The starting design was a 66-residue minibinder, a short helix plus several strands, modelled against a thioesterase family protein from Streptosporangiales. All structures and outcomes here are computed predictions, and none comes from an assay.

Target sequence: MSRSSQRKDDLPVKTAPTQLPVHGSRTITVAAPDCASQWGNDGLDVLSTPAILGHMERLCVDTLAAHLSPGDMTVGTGVQMRHLAPTNLGQNVTFQVTADRLTRNITVSFQVTDADSRLLSDGTHQRVVINEATFRARLSGADADRRSTP

Starting design: QKTFSIFDLLAGTENGNVDAKPADPFLNIYIMTYTYKNKTLTVRVQFDKDGFPIDFEIISEEEEEQ

The binder's first strand paired with a target strand, V18 and A20 making backbone hydrogen bonds to target M81 and V79. Binder Y30, M32, V45 and F47 covered a mostly nonpolar helical patch around target P50 and L53, with Y30 also hydrogen bonding to target E57. Target W39 was surrounded by binder F7, L10, P53 and F56, and a binder loop carrying P25 and F26 reached target F135. A script chose the substitutions, making each mutant from the best design so far.

The first mutant, L10V with G12S, was predicted to bind more weakly than the start. Binder L10 had lain against target W39 and P50 and hydrogen bonded through its backbone to T49. The shorter valine met target V46 and S48 instead, and both it and the new serine bonded to target H83. Valine and the native leucine differ in reach and helix preference, which may matter, but the serine could equally have been responsible.

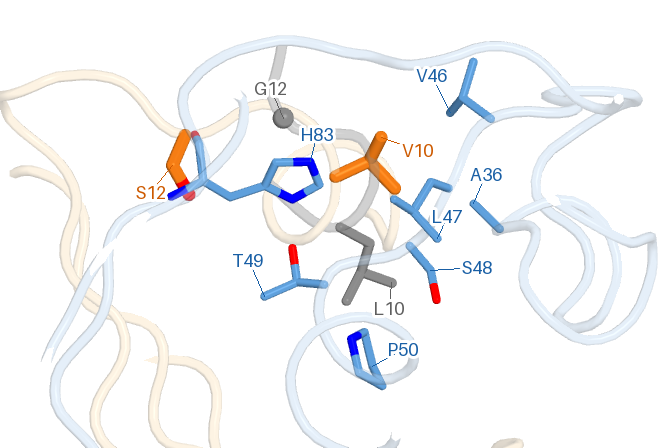
The L10V and G12S site near target S48, T49, P50 and H83, with old side chains in gray, new ones in orange and target residues in blue. These views use one predicted model apiece and draw its polar contacts as dashes; the description keeps to bonds found in a majority of the models.

L9F with L10Q left predicted binding about where it was. Both binder positions lost their steady contacts, including the backbone hydrogen bonds to target T49. Giving these up at no apparent cost suggests that this stretch of helix was not an essential anchor, and that lost L10 contacts alone do not explain the previous mutant.

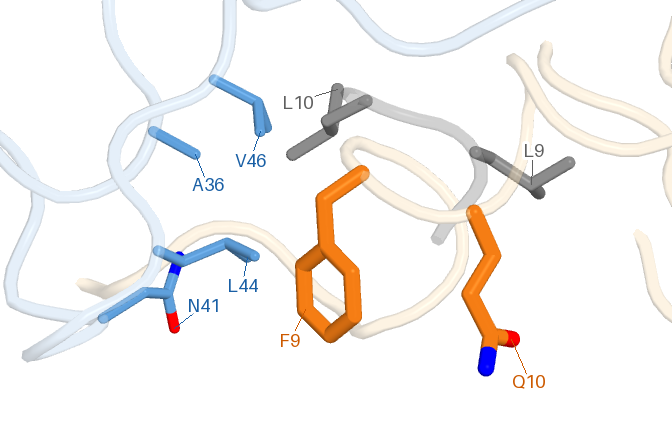
L9F and L10Q near target A36, N41, L44 and V46, with the old binder overlaid on the new pose.

G16A with F52H came out ahead in the prediction and became the best design so far. Binder A16 only grazed target M81 and R82, much as glycine had. Binder F52 had rested on target P33, D34 and H55, whereas histidine kept only P33. The contacts do not explain the gain. Alanine may have stiffened its loop, or a more polar ring may have suited the neighbourhood of an aspartate, but the two were never tested apart.

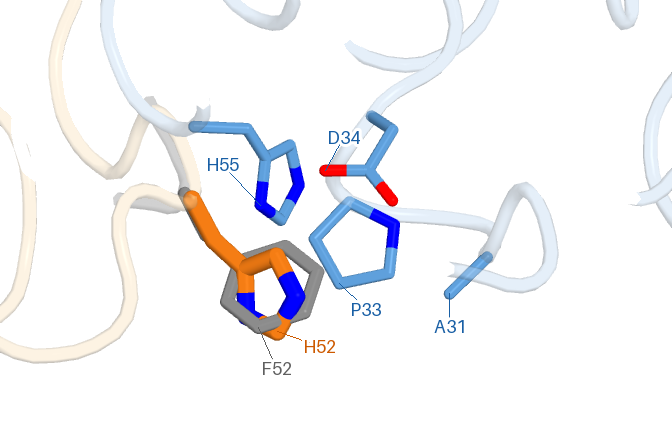
F52H beside target P33, D34 and H55.

On that new background, L9F with P22S made no real difference to the modelled interaction. Binder position 9 kept its backbone hydrogen bond to target T49, a bond that needs no particular side chain. Binder P22 had sat on target G76 and T77. Serine, which has the backbone NH that proline lacks, stayed on T77 and added a backbone hydrogen bond to it, without any net benefit.

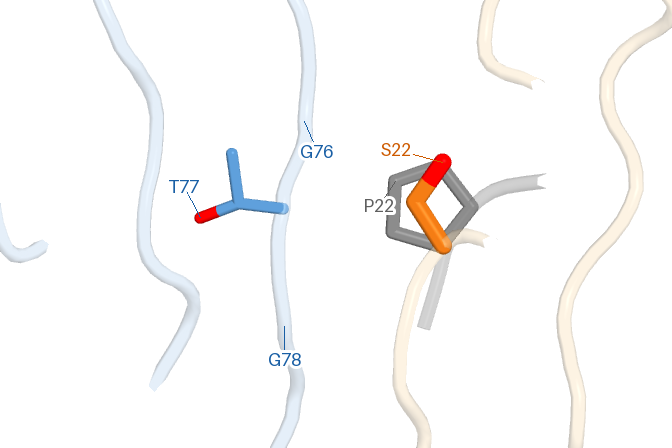
P22S next to target G76, T77 and G78.

Predicted binding was weaker with M32L and F47R. Binder M32 had spanned target T49, P50 and L53, but leucine reached only L53. Binder F47 gave up its packing on target P50, L53 and G54 for an arginine salt bridge to E57. Elsewhere, binder P25, Y30 and K49 each lost a contact. An exposed charge pair was probably poor compensation for uncovering this nonpolar patch.

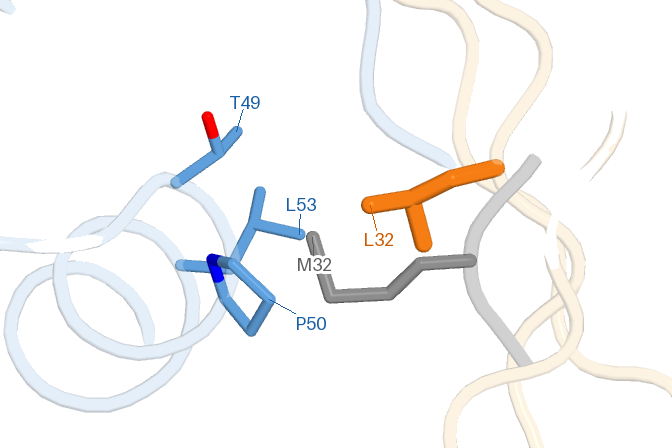
M32L with target T49, P50 and L53.

The mutant carrying F7L and A16Y also fell behind in the prediction. In the best design so far, binder F7 leaned on target L44, and leucine kept that contact while adding N41. Tyrosine at binder position 16 merely brushed target M81, R82 and H83, so its large ring found no real packing. No lost contact accounted for the decline.

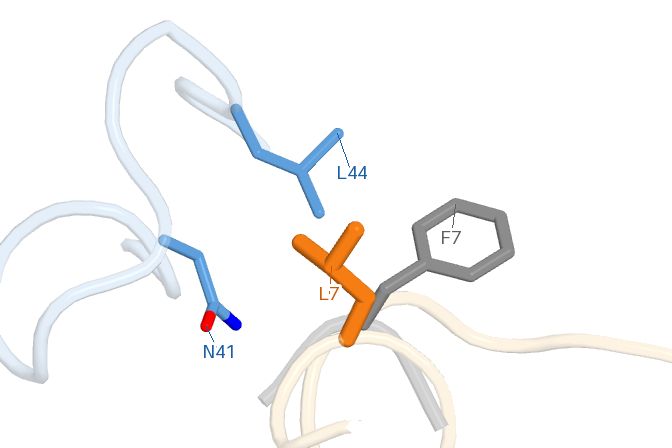
F7L alongside target N41 and L44.

Pairing I6R with F7L left predicted binding essentially unchanged. Binder position 6 had no steady target contact with either side chain, L7 only skimmed target G40 and L44, and binder L10 picked up packing on target W39. Since F7L was tolerated here, A16Y looks the likelier cause of the preceding loss, though the different partner substitution leaves that uncertain.

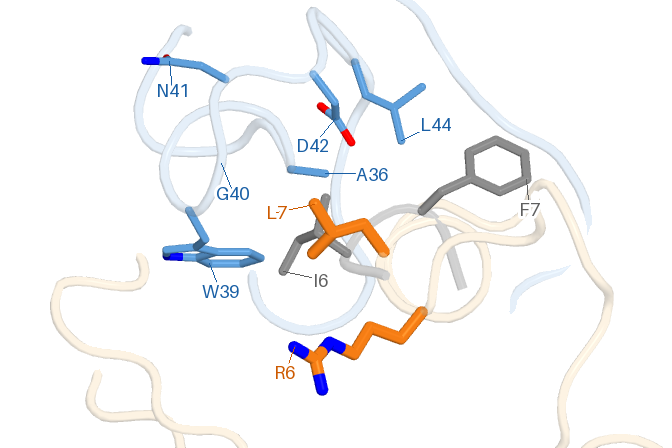
I6R and F7L near target W39, G40, N41 and L44.

With P22V and F56L, the prediction again stayed level. Valine sat on target G76 and T77 as proline had, and leucine took over the phenylalanine's contact with target W39, so nonpolar side chains without rings seemed adequate at both sites. The hydrogen bond from binder Y30 to target E57 disappeared with no evident penalty.

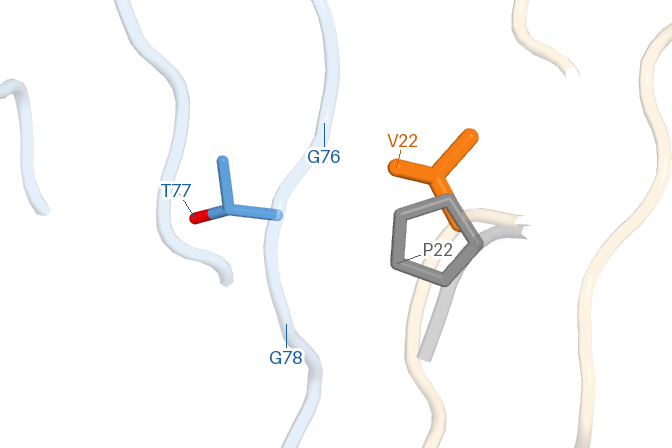
P22V against target G76, T77 and G78.

F26H with M32I was predicted to bind about as tightly as the best design so far. Binder F26 had touched target F135, R136 and L139, while histidine retained just L139. Isoleucine at binder position 32 lost target T49 but still covered P50 and L53. The leucine tried there earlier had lost P50 too, a hint that covering this proline matters, although F47R clouds the comparison.

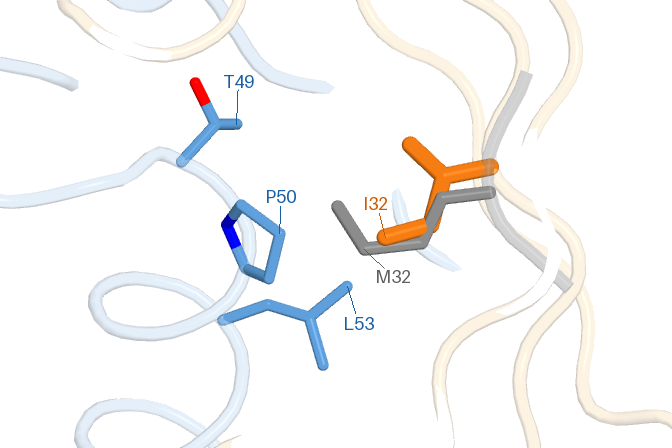
M32I facing target T49, P50 and L53.

The modelled interaction was neither stronger nor weaker with F26Q and F56Y. Glutamine, like histidine, held only target L139. Tyrosine stayed on target W39 and used its hydroxyl to hydrogen bond to that residue's backbone. Binder L10 also gained W39, while binder F47 lost target L53 and binder K49 lost its bond to target R58. These small gains and losses may have cancelled.

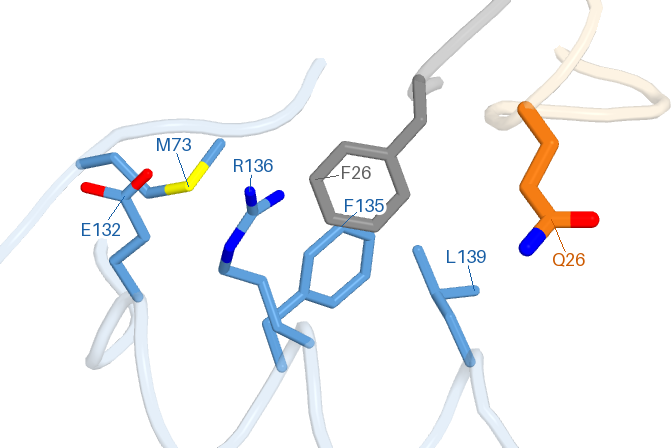
F26Q near target F135, R136 and L139.

F7R with K49W produced no appreciable shift in predicted binding. Arginine gave up binder F7's contact with target L44 and found no replacement. Tryptophan at binder position 49 preserved the backbone hydrogen bond to target R58 and added packing on F135. Either one contact offset the other, or neither contributed much.

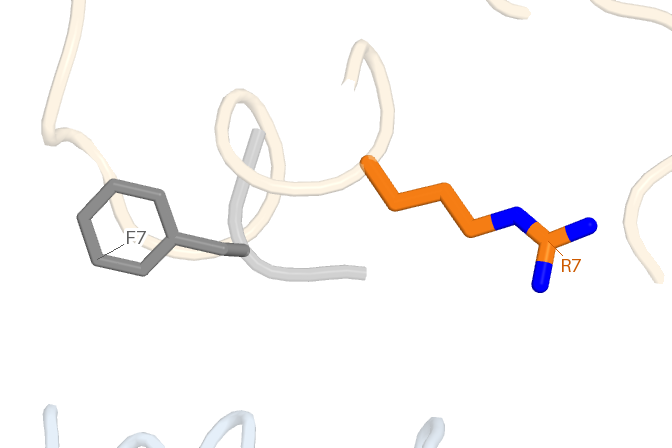
F7R with the old binder overlaid on the new pose and no target residue close enough to be drawn.

L9A with F26W came out even with the best design so far. Alanine kept the backbone hydrogen bond to target T49, further evidence that binder position 9 did not need a large side chain. Tryptophan at position 26 added target M73 to the existing F135, R136 and L139 contacts, but the broader coverage brought no predicted advantage.

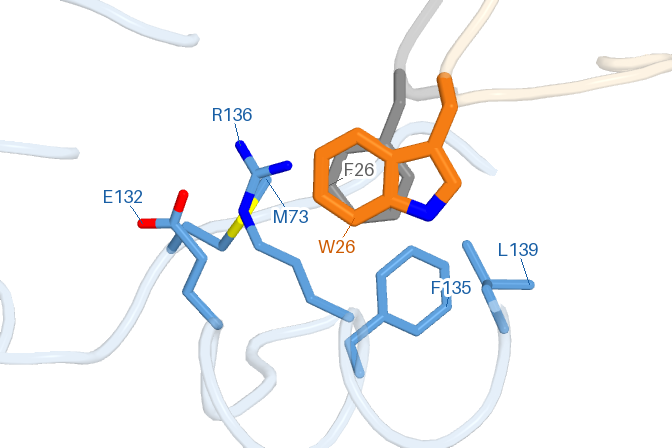
F26W among target M73, F135, R136 and L139.

Predicted binding also held steady for D19E with F26L. Binder position 19 stayed at the margin of target V79 and Q80 despite the longer acid. Leucine reproduced all of binder F26's contacts, and binder F7 gained one with target G40. By this point, position 26 had accepted uncharged side chains of quite different sizes and polarities.

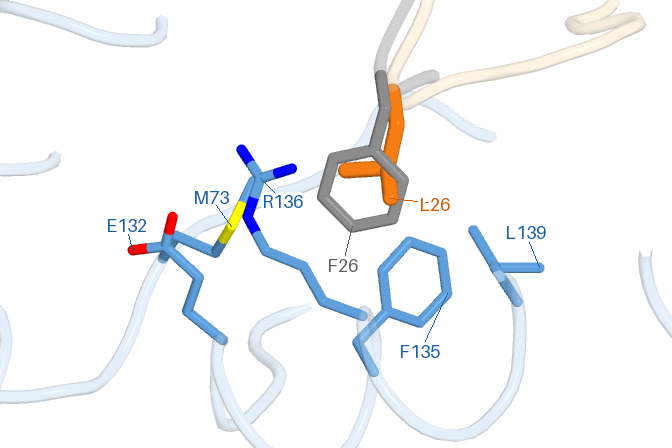
F26L beside target F135, R136 and L139.

The modelled interaction got weaker with A16H and Y30F. Phenylalanine still lay against target L53 and E57, but without a hydroxyl it could not hydrogen bond to the glutamate. Histidine made only glancing contact with target M81, R82 and H83, and binder V45 came off target P50. The missing hydrogen bond is a tempting explanation, yet the P22V and F56L mutant had lost it harmlessly. This was also the second decline involving a ring at binder position 16, so either substitution could have contributed.

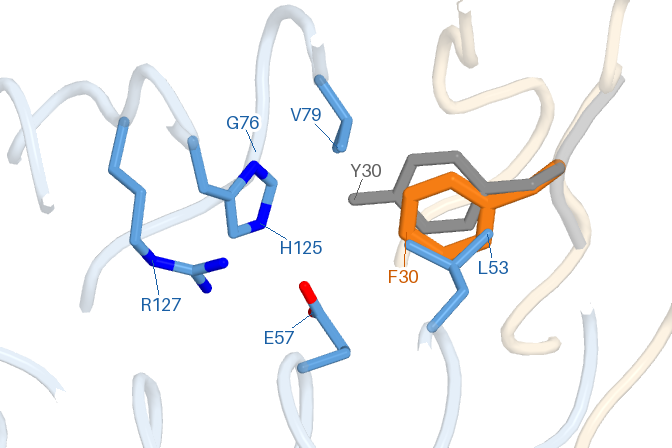
Y30F with target L53, E57 and V79.

V18F with F26D was predicted to bind far more weakly. Binder F18 kept the backbone pairing and packing with target M81 and extended to T49, while binder M32 and Y34 both lost T49, as though the ring had crowded them out. Binder D26 stayed on target F135 and L139 and formed a salt bridge with R138. The tolerance already seen at position 26 casts suspicion on V18F, but a negative charge against those nonpolar residues could also have been costly.

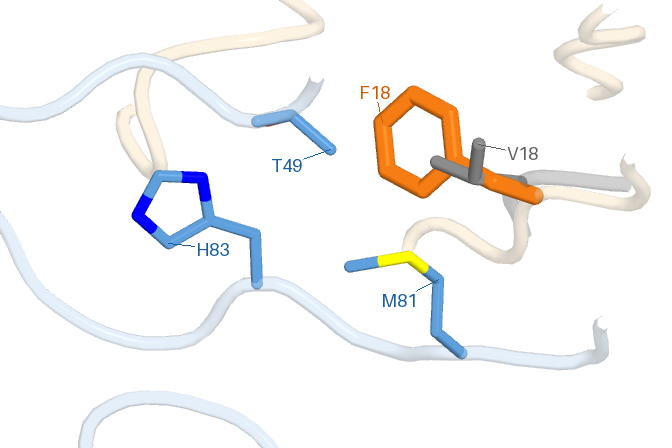
V18F near target T49, M81 and H83.

A20Q with M32R came out far behind in the prediction, and the binder shifted on the target. Binder position 20 exchanged its backbone bond to target V79 for a hydrogen bond to E57. Arginine at position 32 formed a salt bridge with the same glutamate and kept target L53, but left T49 and P50. Binder V18 lost its pairing with target M81, and binder P22 and Y30 lost packing. New backbone bonds from binder G12 and A16 to target H83 and M81 did not make up for this. Long polar side chains apparently fitted poorly where the strand pairing adjoined the nonpolar patch.

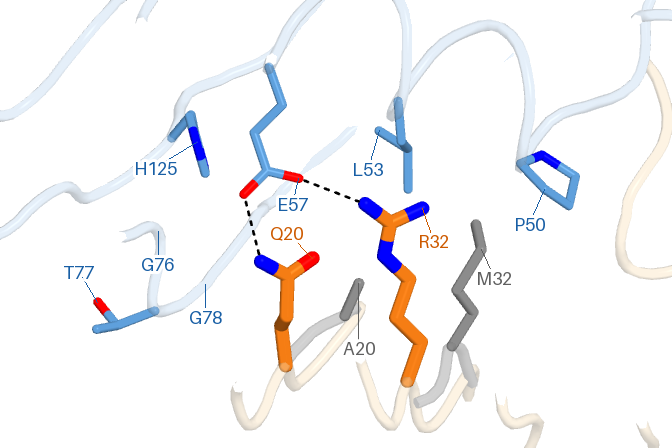
A20Q and M32R around target P50, L53, E57 and T77.

Predicted binding was much weaker for V45E with F47P, to the point that no reliable bound arrangement emerged. Binder V45 and F47 had both covered target P50, with F47 also reaching L53 and G54. With no trustworthy new contacts to inspect, the explanation rests on chemistry. Glutamate would bring a charge to a nonpolar surface, while proline would remove both an aromatic ring and a backbone NH from a strand, possibly upsetting the binder's own fold.

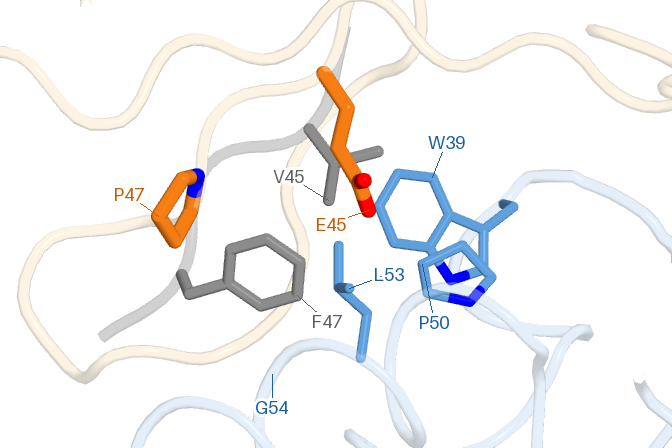
V45E and F47P with target W39, P50, L53 and G54.

The mutant with I6E and A23P was predicted to bind more tightly, and both substitutions were kept. Neither binder position had steady target contact before or after. Elsewhere, binder Y30 gained packing on target V79 and binder P25 lost target F135. Any effect was presumably indirect: proline may have restrained the loop following the paired strand, or glutamate may have suited its place in the helix better than isoleucine. Their contributions could not be separated.

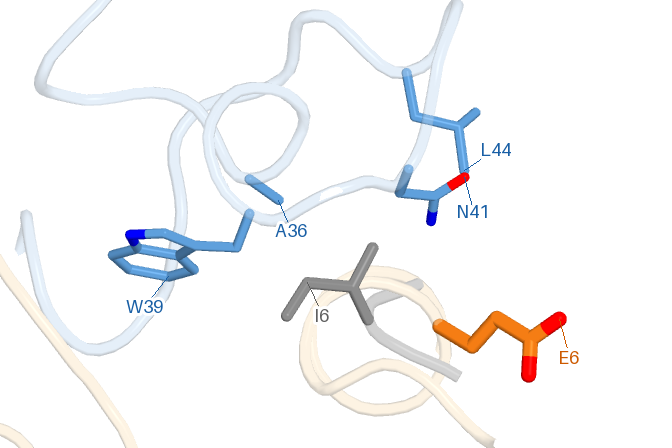
I6E in the vicinity of target A36, W39, N41 and L44.

That design was the best overall, carrying I6E, G16A, A23P and F52H, and its predicted binding was much stronger than the start's.

Final design: QKTFSEFDLLAGTENANVDAKPPDPFLNIYIMTYTYKNKTLTVRVQFDKDGHPIDFEIISEEEEEQ

Its interface was modelled with confidence. The strand pairing and central packing persisted, while the binder's helix engaged differently: F4 lay on target W39 and P50, D8 hydrogen bonded to target T49, and G12 made a backbone bond to target A85.

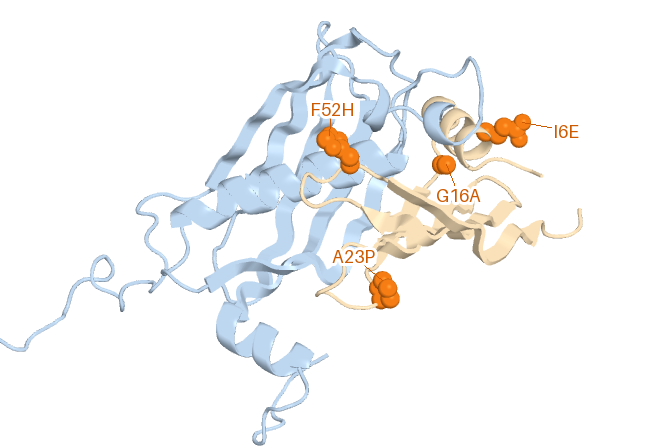
The whole final complex, with the target in pale blue, the binder in pale orange and side chains that differ from the start as orange spheres.

For this target, the predictions favor a binder strand paired with target V79 and M81, with compact side chains such as binder V18 and A20. They favor nonpolar cover over target P50 and L53, supplied by methionine or isoleucine at binder position 32, valine at 45 and phenylalanine at 47, with Y30 alongside reaching target E57. Target W39 stayed covered by binder P53 and by phenylalanine, leucine or tyrosine at 56. Binder positions 7, 9, 22 and 26 were permissive, and the gains came from pairs of substitutions at the edge of the interface or outside it.

Because substitutions always came in pairs, the warnings are inferences. The predictions argue against charges on the central nonpolar patch, even when they gain a salt bridge to target E57, against proline in the strand at binder position 47, and against bulky side chains at binder positions 16, 18 and 20.